# Exploring nanobody swaps against a bacterial thioredoxin domain-containing protein

The target is a bacterial thioredoxin domain-containing protein.

Target sequence: MANTPSNMLPLGTKAPFFELPNPSQNNEIQSLEELKGEKGTLVVFMCNHCPFVLHIIDKLTELYEDYNEKGIEFIAINANDVEKYPADAPEKMIEFQIDRRFDFPYLYDESQAVAKAYDAACTPDFYFFDEKLDLIYRGQMDDSRPGNTKEITGEDLIIAFENLLAGEPQEESQRPSLGCNIKWK

Starting nanobody, numbered sequentially along the chain: QWQLVESGGGLVQAGGSLRLSCTASGRPLSKYVMGWYRQTAGNEREWVAFILRRGLTDYADSVKGRFTISRDNAKNTVYLQMNSLKPEDTAVYYCARVPFRQVPTGEGAYWGQGTPVTVSS

Predicted structure:
């Protein structure tokens, strides 16, 4: 199993802008400014086939249902080369969203320019921004991995969300995400 | 305070069409995943269709190509357009607000009162 750590973009980085098509909404172009949450925004790089994404997607969906009504929006981005990995194609993104039952936007970064601007490395790769779009958390969702015996809890993301909502500082010690490498063209 | 009211059911010949409506009071439908379910006597409710807040829809295999779910947020109403009706479509139809993770079972759903549909051969 490929183990690519995230690059840990510096805290305080302003969220890189994007305008990307949403396959499940007839390829409507959607922007960060239109989609961002009132209180906070989680940007996650993911794809349809990565075992690390499949491992956590049900918990991520549960977290969305819990935190979206508290003002935190999730925006997922697929940046994989779909010519080499047709399982990640936009039509398959729609199927994946229905099959795994998540309602947050799932956008297609065909040029990979957005993934490069975020310094994204793997799937899943998490970036959490406050209401000013300053990066306050990036790293893993929790310690659970395919093949380890640790429970899928969402703990690291939950702590980040709760600290934001309570007006508390974020943890200084943030651990990288692990996943499949983004499939660069 | 939150009430879902279905309407538009009735008796129709096979091959015919009906349009069901589900109007909410008390809360805006625009914030929820909405679904249609149906139930025959002695059976559990069966999922028919859903519509996400952002408009993505899907259907049970038995109704694909014949039924269309839509919503009009200004009227606080969800619709089910039923075309090419078959006798096996006979059921009580329920509108529901449902957590997307629970759509297959309807667990945790908030239900309307139901509207009966009878399709005669």

All structures here come from models, and the effects on binding are predicted from them rather than measured.

## 1. What do p.Arg54Lys and p.Arg101Leu do to the starting design?

The modelled interaction gets weaker. Originally, the binder's Arg54 in CDR2 forms a salt bridge with target Glu73, and its Arg101 in CDR3 forms another with target Glu65. Lysine keeps the first charge and leucine removes the second, but the variant cannot be placed reliably, so neither swap can be singled out. The start remains the running best.

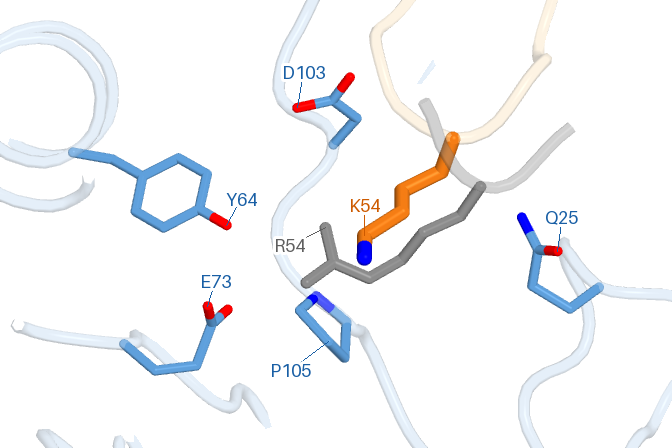
The p.Arg54Lys swap near target Gln25, Glu73 and Asp103, with the old side chain gray, the new one orange and target residues blue. These views use one predicted model apiece and draw its polar contacts as dashes; only those that persist from model to model count as bonds in the text.

## 2. How does p.Arg54Gly fare with p.Phe100Tyr?

This pair weakens the modelled interaction and is dropped. Glycine removes the side chain that reaches target Glu73, while tyrosine adds a hydroxyl to the CDR3 ring resting against target Arg101 and Phe102. With no dependable pose, the new contacts are unknown.

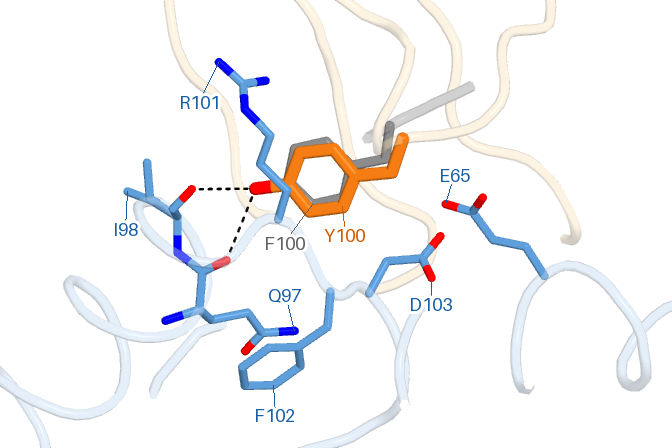
The p.Phe100Tyr swap beside target Arg101, Phe102 and Asp103.

## 3. What happens with p.Val33Thr and p.Arg54Phe?

The modelled interaction gets stronger, and this variant becomes the running best. In CDR1, Val33 only grazes target Asp103, whereas the similarly sized threonine has a hydroxyl and hydrogen-bonds to it. The binder's Phe54 lies against target Ser24, Gln25, Gln97 and Asp103.

Salt bridges rearrange too: binder Arg53 switches from target Asp103 to Glu73, and binder Arg97 gains target Glu69. Either swap, or this wider reorganization, could account for the gain.

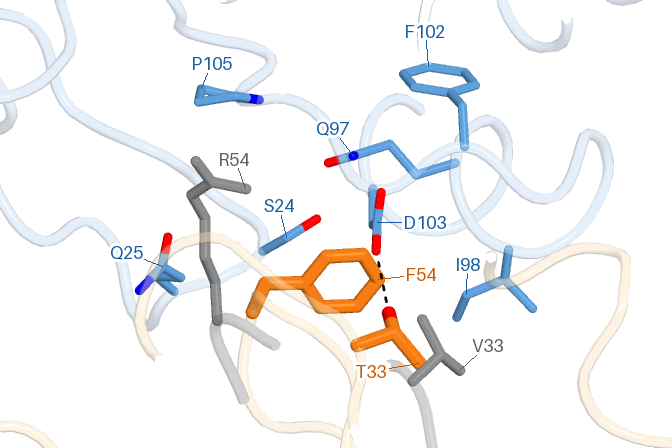
The p.Arg54Phe and p.Val33Thr swaps with target Ser24, Gln25, Gln97 and Asp103.

## 4. What follows from p.Arg27Lys and p.Phe100Asp?

A much weaker modelled interaction follows, and the swaps are discarded. Binder Arg27 only brushes target Glu69, but Phe100 nestles against target Ile98, Arg101, Phe102 and Asp103. Replacing that ring with a small acid near Asp103 is the likelier problem, though the variant has no reliable pose to show it.

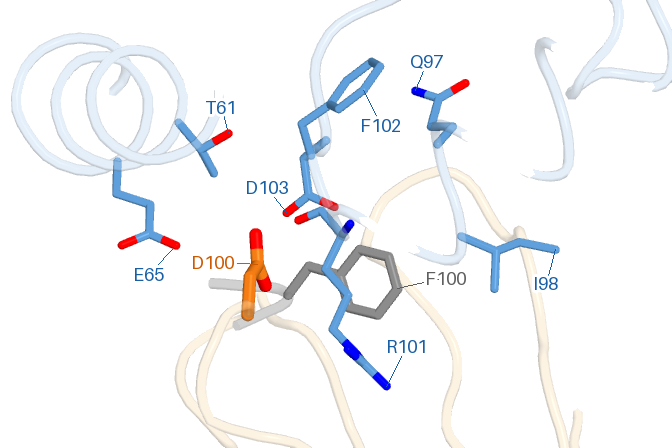
The p.Phe100Asp swap among target Ile98, Arg101, Phe102 and Asp103.

## 5. Where do p.Thr33Val and p.Pro99Arg lead?

The modelled interaction is about the same, so the running best stands. Valine gives up the hydrogen bond to target Asp103. In CDR3, arginine keeps proline's contact with target Glu65 and adds salt bridges to Glu65 and Asp66. The gains and losses may offset each other.

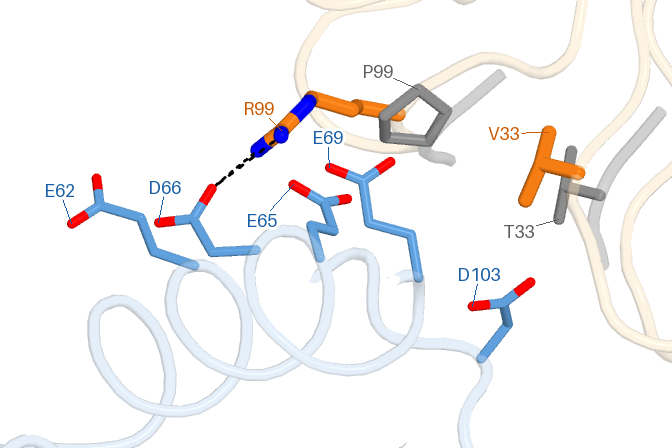
The p.Pro99Arg and p.Thr33Val swaps with target Glu65, Asp66 and Asp103.

## 6. What is the effect of p.Arg27Tyr with p.Arg97Tyr?

The modelled interaction becomes far weaker, and neither swap is kept. Both binder arginines lie near target Glu69, with Arg97 forming a salt bridge that tyrosine cannot make. Removing two positive charges beside an acidic surface may explain the result, but the variant's placement is uncertain.

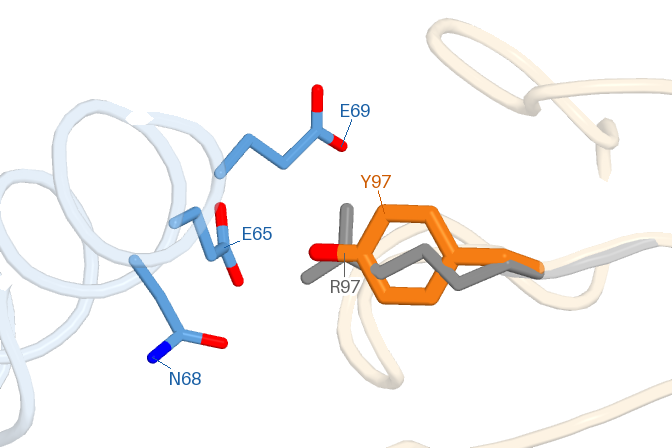
The p.Arg97Tyr swap, overlaid on the earlier design's pose, near target Glu65, Asn68 and Glu69.

## 7. How do p.Arg53Lys and p.Gly108Arg compare with the running best?

They leave the modelled interaction essentially unchanged and are not carried forward. Binder Lys53 keeps the hydrogen bond to target Tyr64 but lacks arginine's salt bridge to Glu73. In CDR3, Arg108 pairs with target Glu65 and Asp66, where glycine has no lasting contact. The binder shifts, perhaps trading one charge attraction for another.

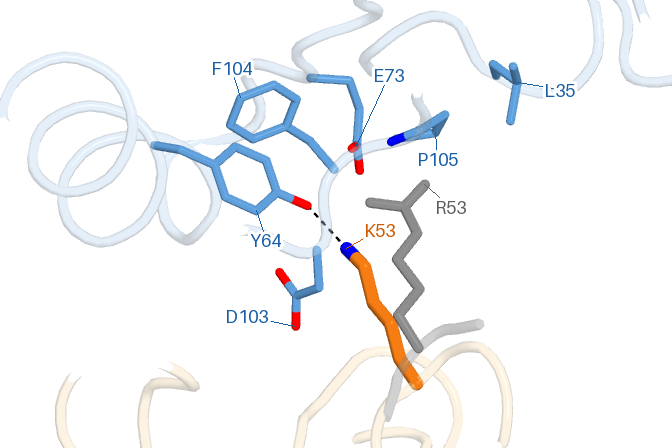
The p.Arg53Lys swap near target Tyr64, Glu73 and Asp103.

## 8. What comes of p.Phe54Arg and p.Pro99Lys?

The modelled interaction weakens, leaving the running best in place. Binder Arg54 reclaims target Glu73, while Arg53 loses that salt bridge, suggesting that the two arginines compete. The links from binder Thr33 to target Asp103 and from binder Arg97 to target Glu69 also disappear. Lys99, like the proline it replaces, simply touches target Glu65.

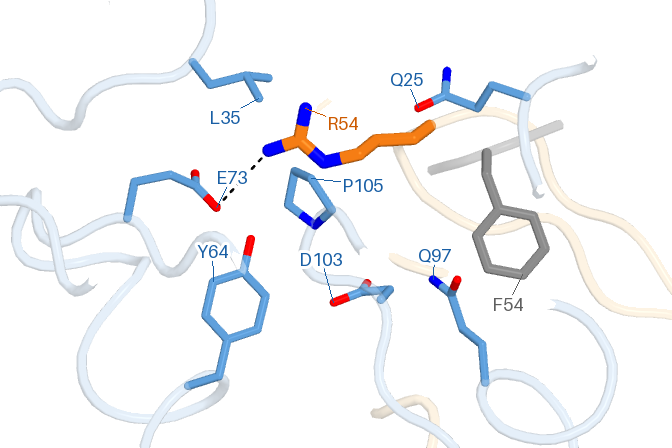
The p.Phe54Arg swap with target Gln25, Glu73 and Pro105.

## 9. How does the design respond to p.Phe54Leu and p.Arg97Gln?

Its modelled interaction gets weaker, so the pair is set aside. Binder Leu54 touches target Gln25 and Pro105 but misses the ring's contacts with Ser24, Gln97 and Asp103. Neutral glutamine at binder position 97 loses the salt bridge to target Glu69. Either loss could matter.

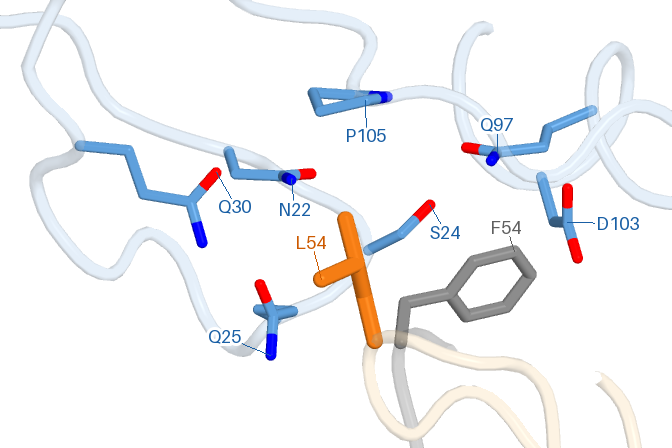
The p.Phe54Leu swap near target Ser24, Gln25, Gln97 and Pro105.

## 10. What about p.Arg27Asn with p.Phe100Glu?

The result is a far weaker modelled interaction, and the variant is dropped. No trustworthy pose emerges. As in variant 4, an acid replaces the binder ring beside target Phe102 and Asp103, so lost packing and charge repulsion are plausible causes. Both variants also alter binder Arg27, however.

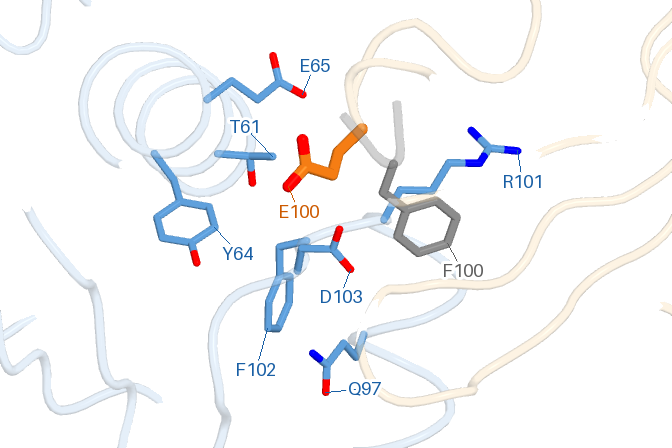
The p.Phe100Glu swap beside target Arg101, Phe102 and Asp103.

## 11. What if p.Phe54Leu comes with p.Arg97Tyr?

The modelled interaction is weaker, and the running best holds. Leucine again settles against target Gln25 and Pro105, while tyrosine finds no stable partner in place of target Glu69. The decline is smaller than in variant 6, which shares p.Arg97Tyr, so the accompanying swap appears to matter.

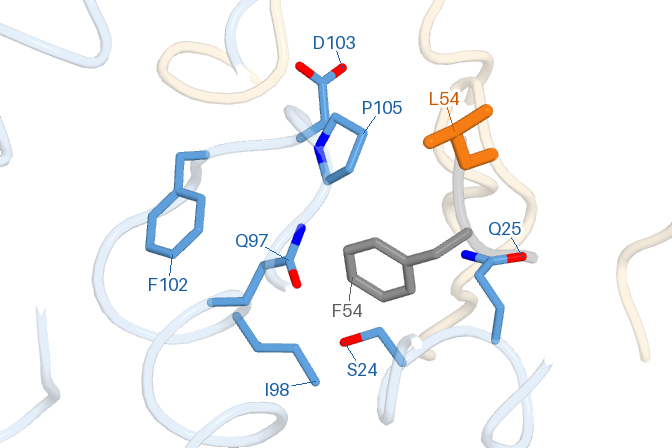
The p.Phe54Leu swap with target Gln25, Asp103 and Pro105.

## 12. What do p.Phe100Tyr and p.Thr105Ser do together?

They strengthen the modelled interaction, giving a new running best. Binder Tyr100 leaves target Ile98 but stays against Arg101, Phe102 and Asp103. Both Tyr100 and binder Val103 gain backbone hydrogen bonds to target Arg101, and binder Arg27 gains a salt bridge to target Glu69.

Neither threonine nor serine at binder position 105 contacts the target consistently, though an effect on CDR3 shape is possible. Tyrosine also appears in variant 2, whose decline may therefore owe more to glycine or to the different background.

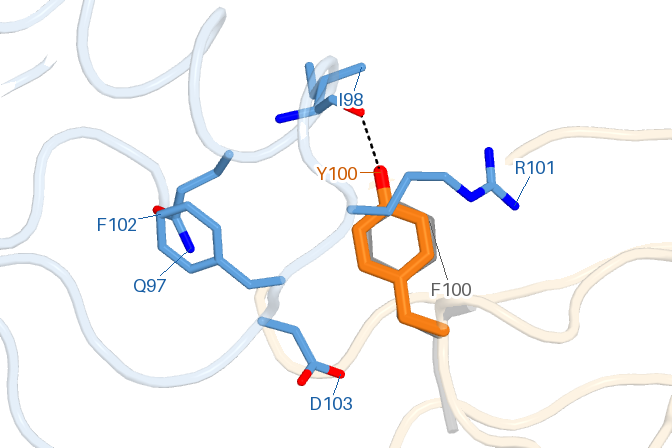
The p.Phe100Tyr swap among target Ile98, Arg101, Phe102 and Asp103.

## 13. How do p.Arg53Trp and p.Tyr100Leu turn out?

The modelled interaction comes out weaker, and both are left behind. Binder Trp53 abandons target Tyr64 and Glu73 for Ser24, Gln25 and Gln97. The pose moves and binder Phe54 loses much of its packing, as though displaced by its bulky neighbor. Leu100 retains tyrosine's contacts, which points tentatively to tryptophan as the cause.

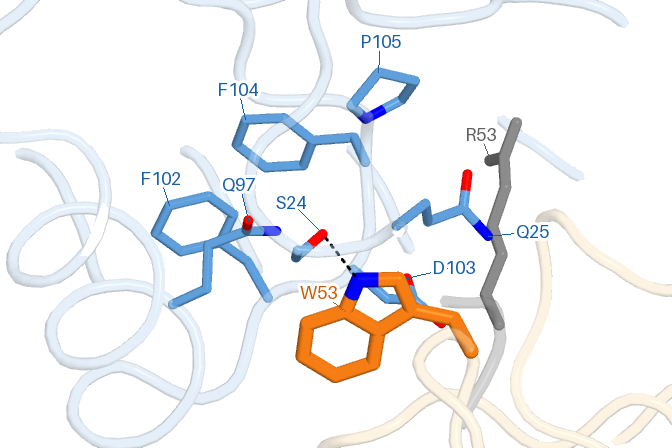
The p.Arg53Trp swap near target Ser24, Gln25, Gln97 and Asp103.

## 14. What results from p.Arg97Leu and p.Arg101Tyr?

The modelled interaction weakens sharply, so the running best stays. Before the swaps, binder Arg97 pairs with target Glu69, and binder Arg101 lies along the target helix at Thr61 and Glu65. The variant cannot be positioned with confidence, but neutral side chains probably suit this acidic stretch less well.

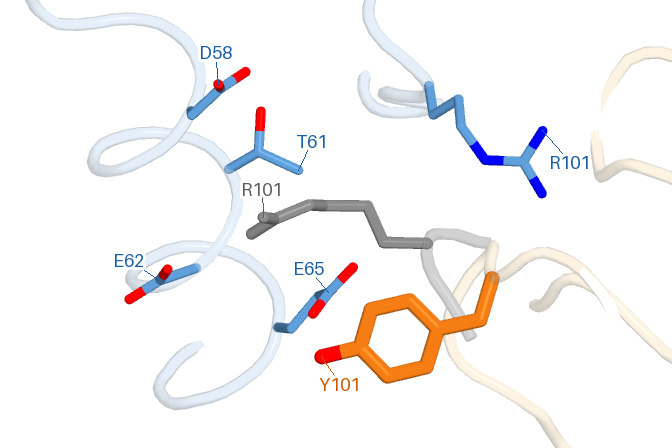
The binder's p.Arg101Tyr swap, overlaid on the earlier design's pose, near target Asp58, Thr61, Glu62 and Glu65.

## 15. Where does p.Arg53Leu with p.Val103Gln take the design?

It leads to a much weaker modelled interaction and is not retained. Leucine's side chain cannot reproduce arginine's hydrogen bond to target Tyr64 or its salt bridge to Glu73. Glutamine might also disturb CDR3, where Val103 bonds through its backbone to target Arg101. Without a credible pose, both explanations are conjecture.

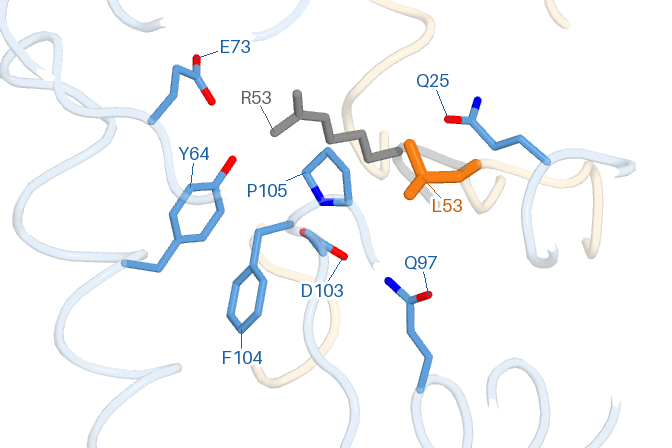
The p.Arg53Leu swap with target Tyr64, Glu73, Asp103 and Pro105.

## 16. What happens when p.Phe54Arg and p.Tyr100Phe restore two starting residues?

The modelled interaction gets far weaker, and the running best is unchanged. The binder shifts as Arg54 takes up target Glu73 and Tyr64 in place of the ring's packing. Binder Phe100 lacks the backbone hydrogen bond to target Arg101, and binder Arg27 loses its salt bridge. As in variant 8, binder Thr33 loses its bond to target Asp103, suggesting that this bond depends on the residue at position 54.

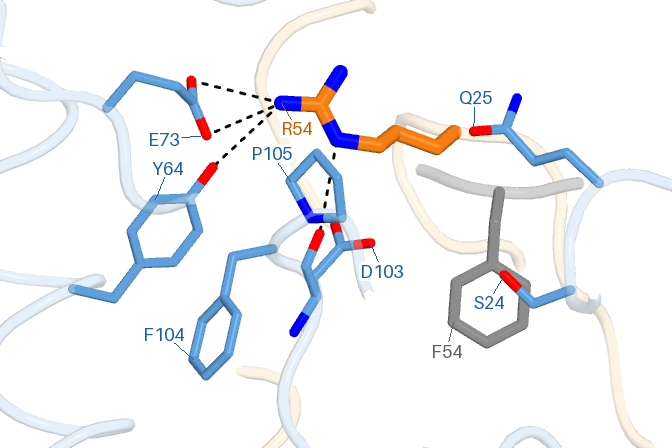
The p.Phe54Arg swap near target Gln25, Tyr64, Glu73 and Asp103.

## 17. How does p.Pro99Thr fare alongside p.Pro104Tyr?

The modelled interaction grows stronger, and both swaps join the running best. Binder Thr99 touches target Glu65 as proline does, and Tyr104 just grazes target Arg101, where proline has no regular contact. The backbone hydrogen bonds to target Arg101 disappear, as does binder Arg27's salt bridge. These contacts do not explain the gain, although removing two prolines might let CDR3 settle more comfortably.

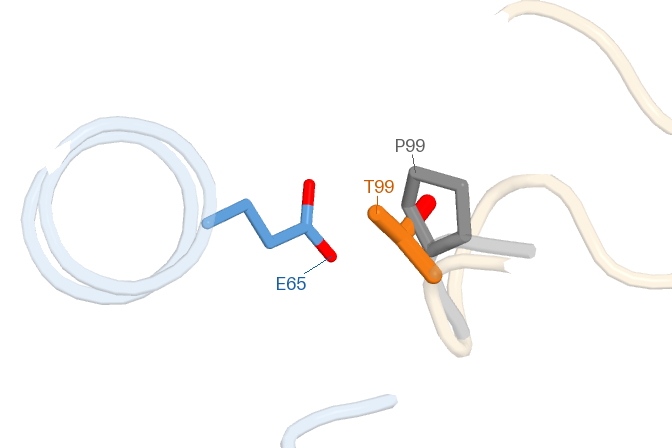
The p.Pro99Thr swap beside target Glu65.

## Which design comes out best overall?

Variant 17 does, carrying p.Val33Thr, p.Arg54Phe, p.Pro99Thr, p.Phe100Tyr, p.Pro104Tyr and p.Thr105Ser. Its modelled interaction is far stronger than the starting design's, and its interface is predicted with moderate confidence.

Final sequence: QWQLVESGGGLVQAGGSLRLSCTASGRPLSKYTMGWYRQTAGNEREWVAFILRFGLTDYADSVKGRFTISRDNAKNTVYLQMNSLKPEDTAVYYCARVTYRQVYSGEGAYWGQGTPVTVSS

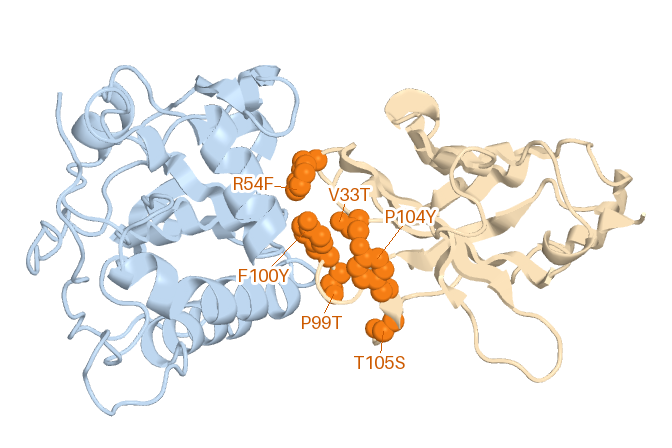
The whole final complex, with the target pale blue, the binder pale orange and side chains that differ from the start as orange spheres.

## What does this target want from a binder?

The predictions favor aromatic rings against the target's loops: binder Phe54 by target Ser24, Gln25 and nearby Gln97, and binder Tyr100 against target Arg101, Phe102 and Asp103. Alongside them, binder Thr33 offers a hydrogen bond to target Asp103, and binder Leu56 makes a hydrophobic contact with target Ile98.

They also favor arginines facing the acidic surface. Binder Arg53 reaches target Glu73 and Tyr64, binder Arg97 pairs with target Glu69, and binder Arg101 lies against target Thr61 and Glu65 while bonding to the backbone of Asp58. Threonine and tyrosine together are preferred to the prolines at binder positions 99 and 104.

Because every variant pairs two swaps, single-position preferences remain inferences. With that caution, the predictions argue against acids at binder position 100, against replacing Phe54 with arginine or leucine, and against removing the positive charges at binder positions 53, 97 and 101.